Interviewer: The target is a primase-like DNA-binding domain-containing protein from Staphylococcus, possibly just one domain of it.

Target sequence: INMDFKKFIIPQVSAKMLEEYKQDNDPVYDFKVVEFDTWNVDKVSQAIVYYRYKLFCENSGYRPLSERKFYKTFEQHLSKKWRKDRARYYSVSDLQNKVGYFEPTLLPNGEPRQSYIKVV

Starting antibody Fv, with heavy (HC) and light (LC) chains each numbered sequentially: VH: QVQLVQSGGGVVQPGRSLKLSCLASGYTLEKSMMNWVKQRPGRGLEWIGRIIFINGRIHYNQDFKDRFTISRDKSKNTLYLQMNSLRPEDTAVYYCARQRPLDRMDWGQGTLVTVSS VL: DIQMTQSPSTLSASVGDRVTITCKASENVIKLLSWYQQKPGKAPKLLIYGASTLDTGVPSRFSGSGSGTDFTLTISSLQPDDFATYYCGQHYGIPITFGQGTKVEVK

Designer: All structures and outcomes here come from computation, and none is measured in an experiment.

Interviewer: The first step is LC I94->V, in CDR-L3. What happens?

Designer: Predicted binding is unchanged. Isoleucine rests against target N59 and S60, while valine, one carbon shorter, reaches only N59. The contact with S60 seems to matter little. The starting design remains the incumbent, the best so far.

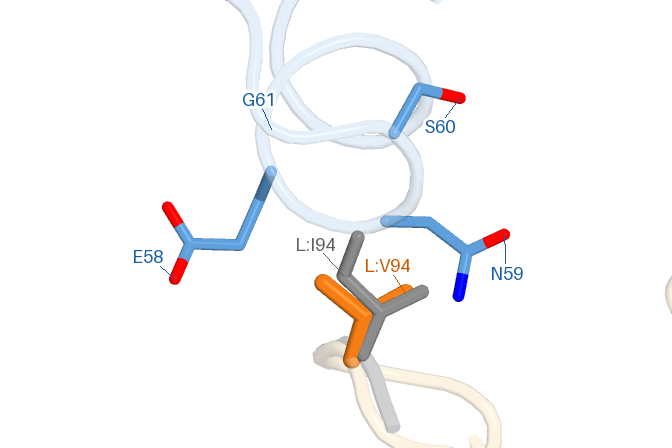
LC I94->V near target N59 and S60, with the old side chain gray, the new one orange and target residues blue. Dashes in these pictures mark polar contacts in a single prediction; the text follows the consensus of the predictions, so the two can differ.

Interviewer: What about LC L32->D, in CDR-L1?

Designer: Predicted affinity is lower, so leucine stays. It lies against target L55, whereas aspartate finds no stable partner. LC Y92 gains a hydrogen bond to target E58, but that apparently cannot make up for replacing a hydrophobic contact with a charge.

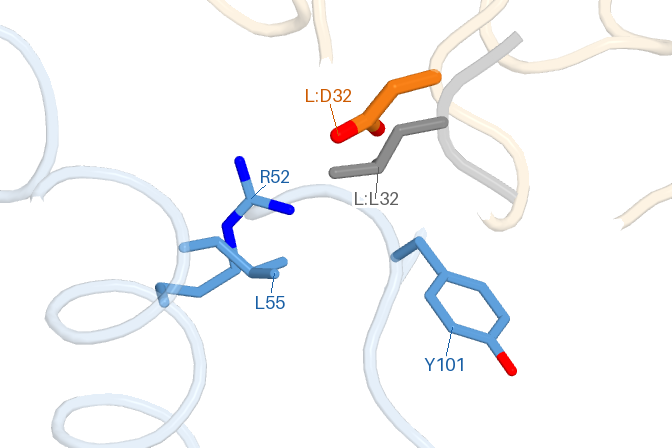
LC L32->D with target R52, L55 and Y101.

Interviewer: And LC I30->F + L32->M + Y49->V, two in CDR-L1 and one in the framework?

Designer: The combination is predicted to weaken binding and is dropped. Phenylalanine keeps target Y101 but trades L55 for E103. Methionine still meets L55, and LC position 49 has no lasting target contact either way. HC R57 also loses its bond to the target Q23 backbone. No single substitution can be blamed.

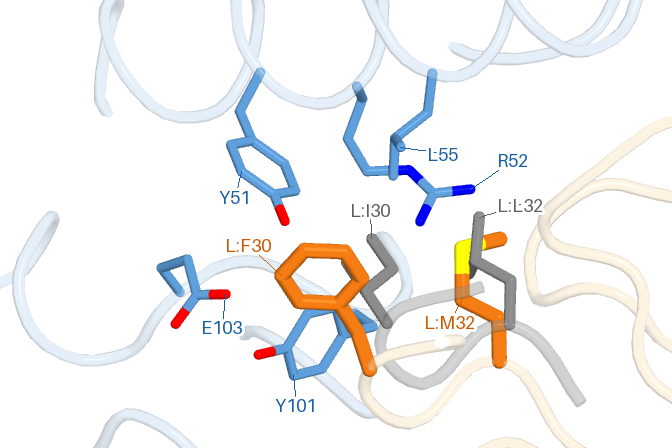
LC I30->F + L32->M with target L55, Y101 and E103.

Interviewer: How does HC R50->A + R57->N + D103->G fare, across CDR-H2 and CDR-H3?

Designer: Predicted binding is sharply reduced, and the incumbent stands. There, HC R50 hydrogen-bonds to target N59 and S60. HC R57 forms a salt bridge with target D30 and bonds to Y62 and the backbone of Q23 and D24, while HC D103 only grazes target R52. The variant has no reliably placed complex. Losing the arginines' polar network is a plausible cause, though the substitutions are not separated.

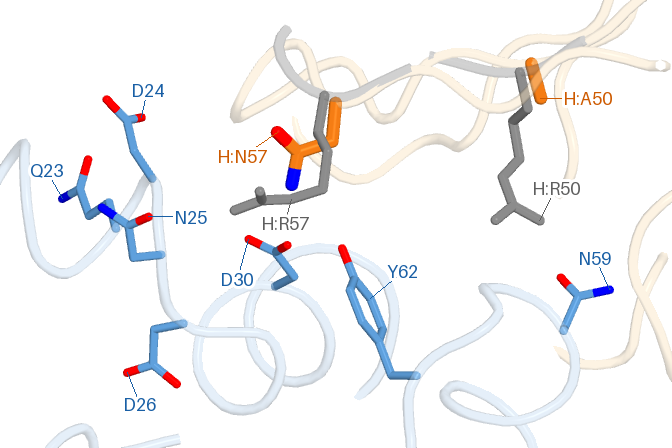
HC R57->N + R50->A laid onto the earlier design's pose, with target D24, D30, N59 and Y62.

Interviewer: What does HC M33->Y in CDR-H1 + LC I94->V do?

Designer: It lowers predicted affinity and is not kept. Tyrosine retains methionine's contact with target V34, adds F56 and hydrogen-bonds to S60, while valine again lets go of S60. Since valine alone is neutral, suspicion falls on tyrosine, although its added contacts do not explain the loss.

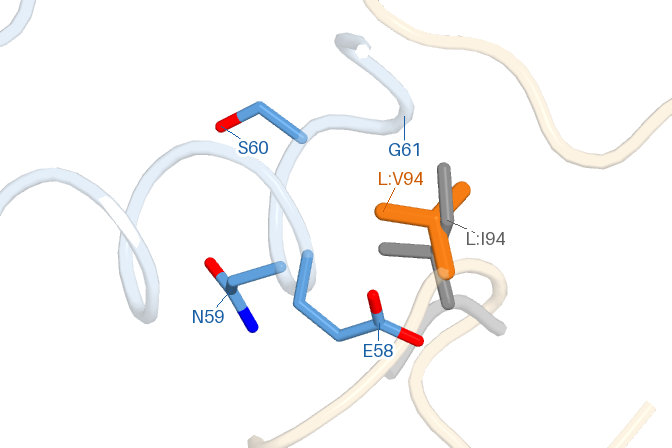
The LC I94->V substitution with target N59 and S60.

Interviewer: What comes of HC P101->H, in CDR-H3?

Designer: Predicted binding is improved, making this the new incumbent. Proline only brushes target T38. Histidine uses its own backbone to hydrogen-bond with target E35 and R52, sits against W39 and V99, and bonds to the K98 backbone. Nearby, HC L102 gains target L55 and HC R104 bonds to the target N97 backbone. Proline lacks a backbone NH and restricts loop shape, so replacing it probably lets the loop settle onto the target.

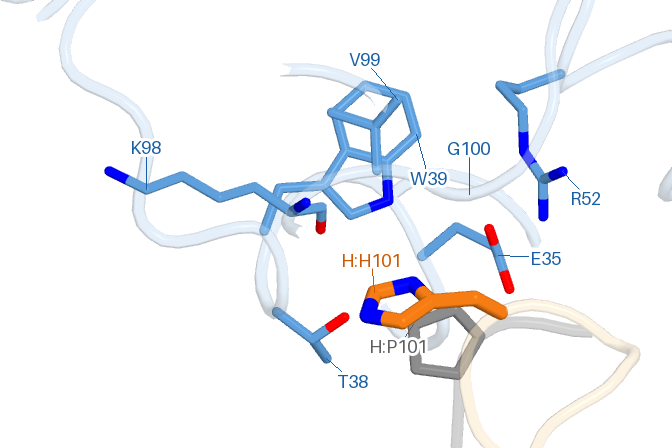
HC P101->H with target E35, W39, R52, K98 and V99.

Interviewer: And HC E30->D + N55->S, in CDR-H1 and CDR-H2?

Designer: Predicted affinity is higher, and both are carried forward. HC position 30 just skims target V33 before and after. Serine keeps asparagine's hydrogen bond to target D30 but gives up contact with D24. Elsewhere, HC K31 gains target T38 and HC I52 gains target F56. The shorter side chains may let the loops sit closer, but neither earns individual credit.

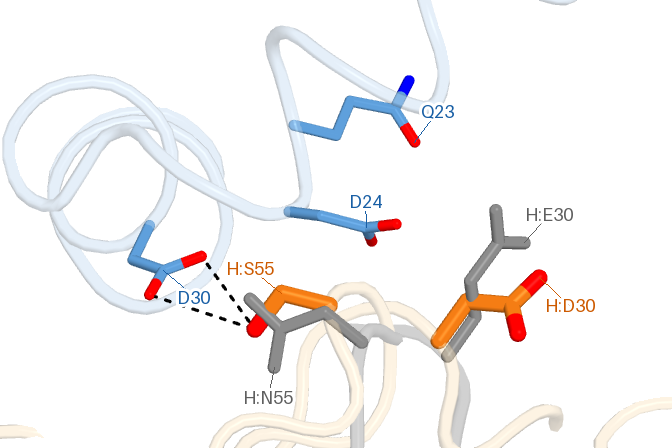
HC N55->S + E30->D with target D24 and D30.

Interviewer: How about LC L32->I + H91->F + I94->T, in CDR-L1 and CDR-L3?

Designer: This set is predicted to strengthen binding and becomes the incumbent. Isoleucine holds target L55 and adds Y101, a good match for a hydrophobic side chain. Phenylalanine preserves the backbone bond that histidine makes to target N59. Threonine exchanges packing on S60 for glancing contacts from E58 to G61. LC G93 gains a backbone bond to N59, while LC I30 loses L55 and HC H59 loses its bond to the S60 backbone. The gain belongs to the set as a whole.

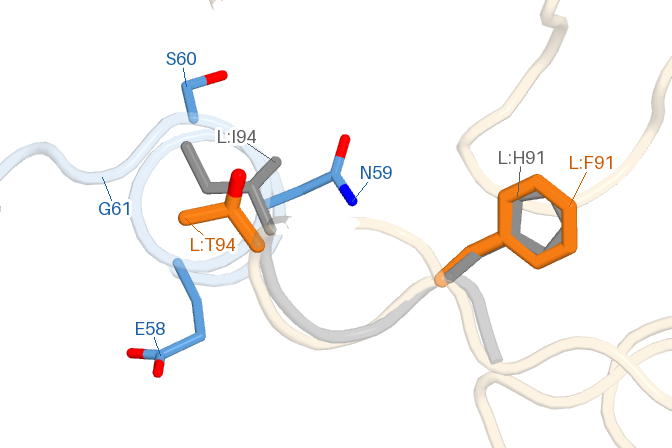
LC I94->T + H91->F with target E58, N59, S60 and G61.

Interviewer: Back in CDR-H3, what about HC H101->N?

Designer: Predicted binding holds level, so histidine stays. Asparagine makes the same backbone bonds to target E35 and R52. It also touches V99 and bonds to the K98 and V99 backbone, without evident benefit. That suggests the backbone matters more here than the particular side chain.

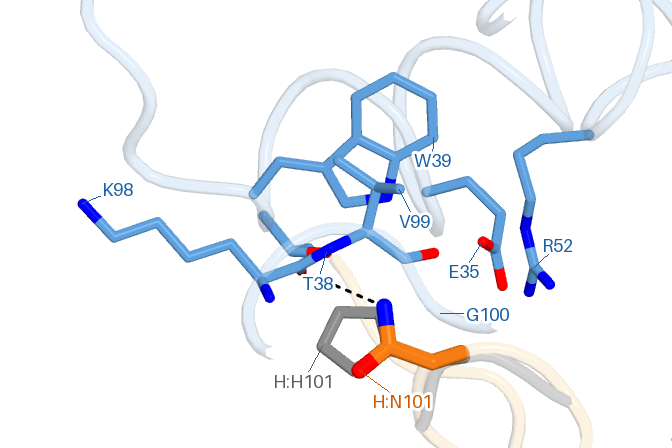
HC H101->N with target E35, R52, K98 and V99.

Interviewer: And the reversion HC S55->N, in CDR-H2?

Designer: It leaves predicted affinity about the same, and serine is retained. Either small polar residue hydrogen-bonds to target D30. HC H101 loses its backbone bond to target E35 at no clear cost. Serine therefore seems unlikely to explain the earlier paired gain by itself.

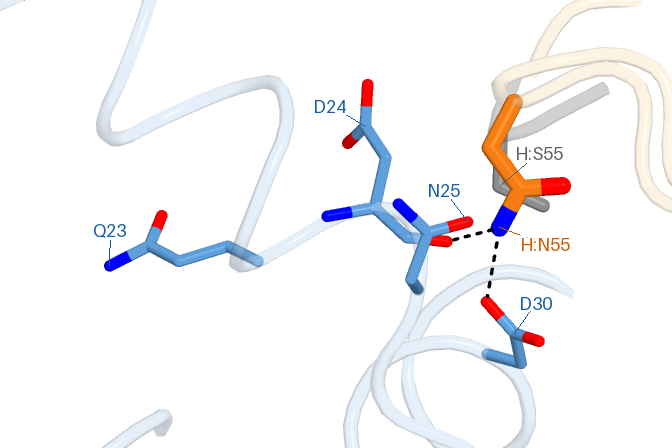
HC S55->N with target D24 and D30.

Interviewer: What happens with HC D30->Y + R50->Y + LC G93->L, in CDR-H1, CDR-H2 and CDR-L3?

Designer: Predicted binding is unchanged, as is the incumbent. HC position 30 still hardly reaches target V33. HC Y50 bonds to target N59 and S60 as arginine does, though no longer to the N59 backbone. Leucine swaps glycine's backbone bond to N59 for packing against E58. Other bonds, to target T38 and E58, appear as some to E35, N59 and Y62 vanish. Effects may cancel, but HC position 50 apparently need not be charged in this setting.

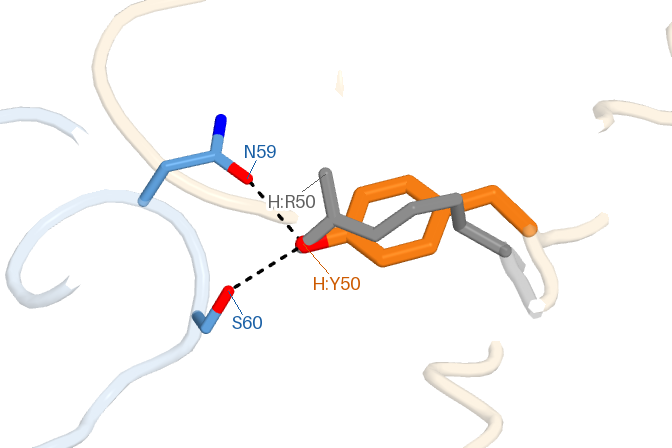
The HC R50->Y substitution with target N59 and S60.

Interviewer: And HC L102->W + LC F91->K + G93->R, in the two CDR3 loops?

Designer: Together they reduce predicted binding and are discarded. Leucine nestles against target L55, F56 and N59, whereas tryptophan lies against R52, G100 and Y101 instead. Lysine keeps the backbone bond to N59, and arginine trades glycine's for a salt bridge with E58. HC M33 also loses target F56, and HC Q99 its bond to N59. Vacating the hydrophobic patch could be costly, but any of the substitutions might contribute.

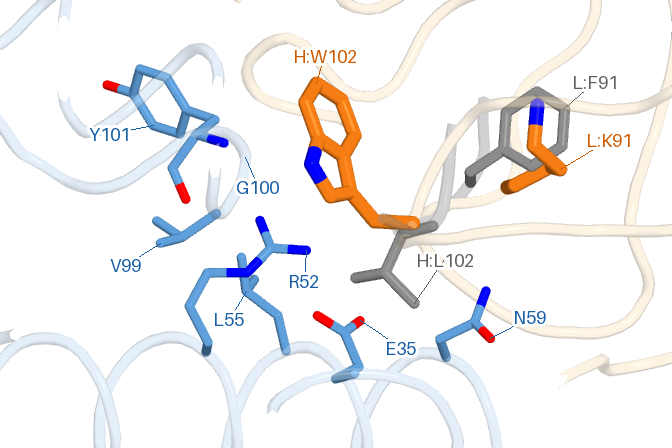
HC L102->W + LC F91->K with target R52, L55, N59 and Y101.

Interviewer: What does the reversion HC H101->P do in CDR-H3?

Designer: Predicted affinity falls, so histidine remains. Proline leans on target E35, but the backbone bonds to E35 and R52 are gone, and LC I32 slips off target L55. With histidine and asparagine both accepted, the likely problem is proline's constrained backbone.

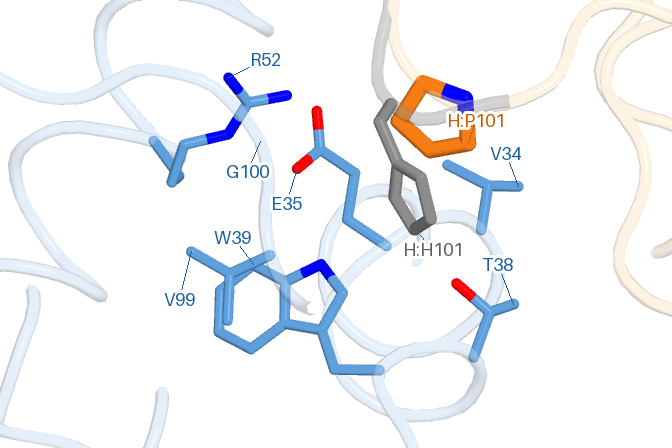
HC H101->P with target E35, T38 and R52.

Interviewer: How does LC F91->L fare, in CDR-L3?

Designer: It is predicted to weaken binding, and phenylalanine stays. The backbone bond to target N59 survives, so the effect looks indirect. LC T94 gains a bond to N59, but LC G93 loses its own, LC I32 leaves target L55, and HC H101 loses its bond to target E35. The ring may brace the surrounding loops in a way leucine cannot.

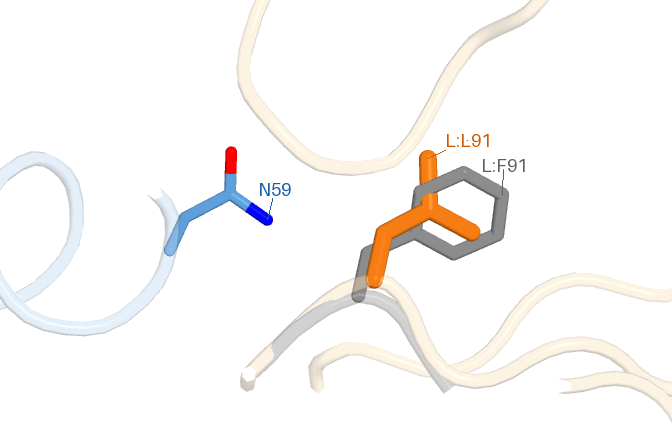
LC F91->L with target N59.

Interviewer: What about HC K31->L, in CDR-H1?

Designer: There is no real change in predicted binding, so lysine is kept. It lies along target V33, D37 and T38, and leucine retains V33 and T38. Lysine's hydrocarbon stretch probably does the work, with little owed to its charge.

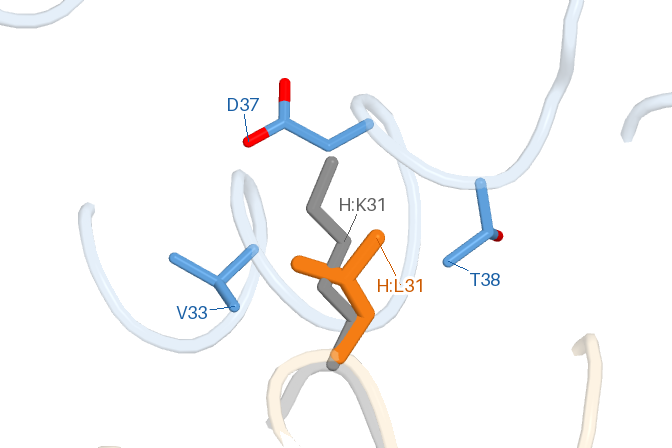
HC K31->L with target V33, D37 and T38.

Interviewer: And HC L102->E, in CDR-H3?

Designer: Predicted affinity is far lower, and the incumbent holds. Glutamate abandons leucine's contacts with target L55, F56 and N59. It forms a salt bridge with R52, but also sits close to the like-charged E35, and HC H101 loses its backbone bonds to E35 and R52. Lost packing and repulsion likely outweigh the new ion pair.

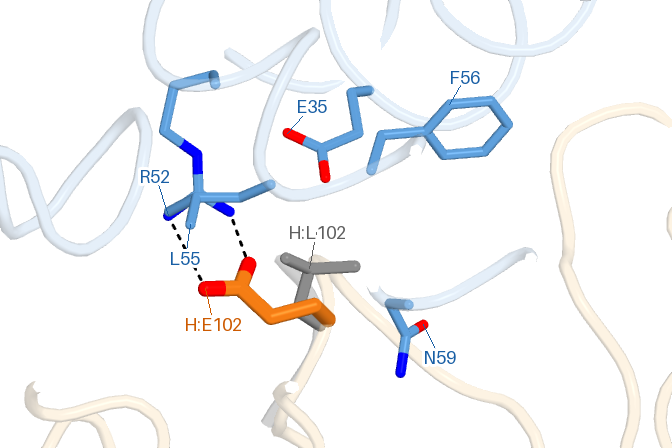
HC L102->E with target E35, R52, L55 and F56.

Interviewer: Which design is best overall?

Designer: The incumbent from step eight, carrying HC E30->D + N55->S + P101->H and LC L32->I + H91->F + I94->T. Its predicted binding is greatly improved over the start, and its interface is modelled with confidence.

Final sequence: VH: QVQLVQSGGGVVQPGRSLKLSCLASGYTLDKSMMNWVKQRPGRGLEWIGRIIFISGRIHYNQDFKDRFTISRDKSKNTLYLQMNSLRPEDTAVYYCARQRHLDRMDWGQGTLVTVSS VL: DIQMTQSPSTLSASVGDRVTITCKASENVIKILSWYQQKPGKAPKLLIYGASTLDTGVPSRFSGSGSGTDFTLTISSLQPDDFATYYCGQFYGTPITFGQGTKVEVK

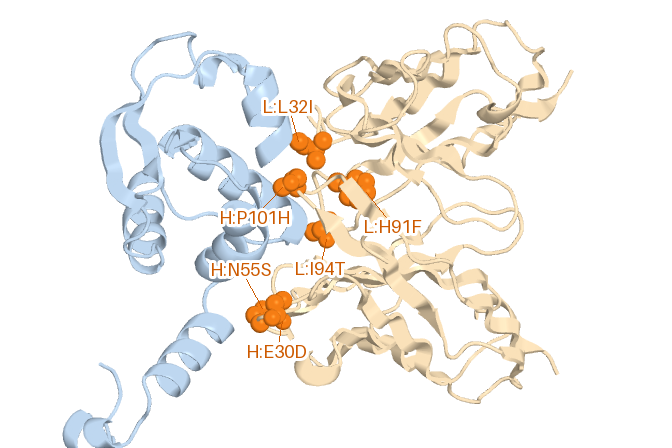
The whole final complex, with the target pale blue, the binder pale orange and side chains that differ from the start as orange spheres.

Interviewer: What does this target want from a binder?

Designer: The predictions favor hydrophobic cover for target L55, F56 and Y101, supplied by leucine at HC 102 and an aliphatic residue such as isoleucine at LC 32. They favor histidine or asparagine at HC 101, with a backbone able to reach target E35 and R52, and phenylalanine over leucine at LC 91.

Around that core, target N59 takes hydrogen bonds from the CDR-L3 backbone and from HC 50, where arginine serves and tyrosine may too. Target D30 pairs with HC R57 and a small polar residue at HC 55. HC 31 and LC 94 tolerate some variation.

The predictions argue against acidic residues at HC 102 or LC 32, proline at HC 101, probably tyrosine at HC 33, and stripping the CDR-H2 arginines together with HC D103. A new salt bridge appears to be a poor trade for established hydrophobic packing.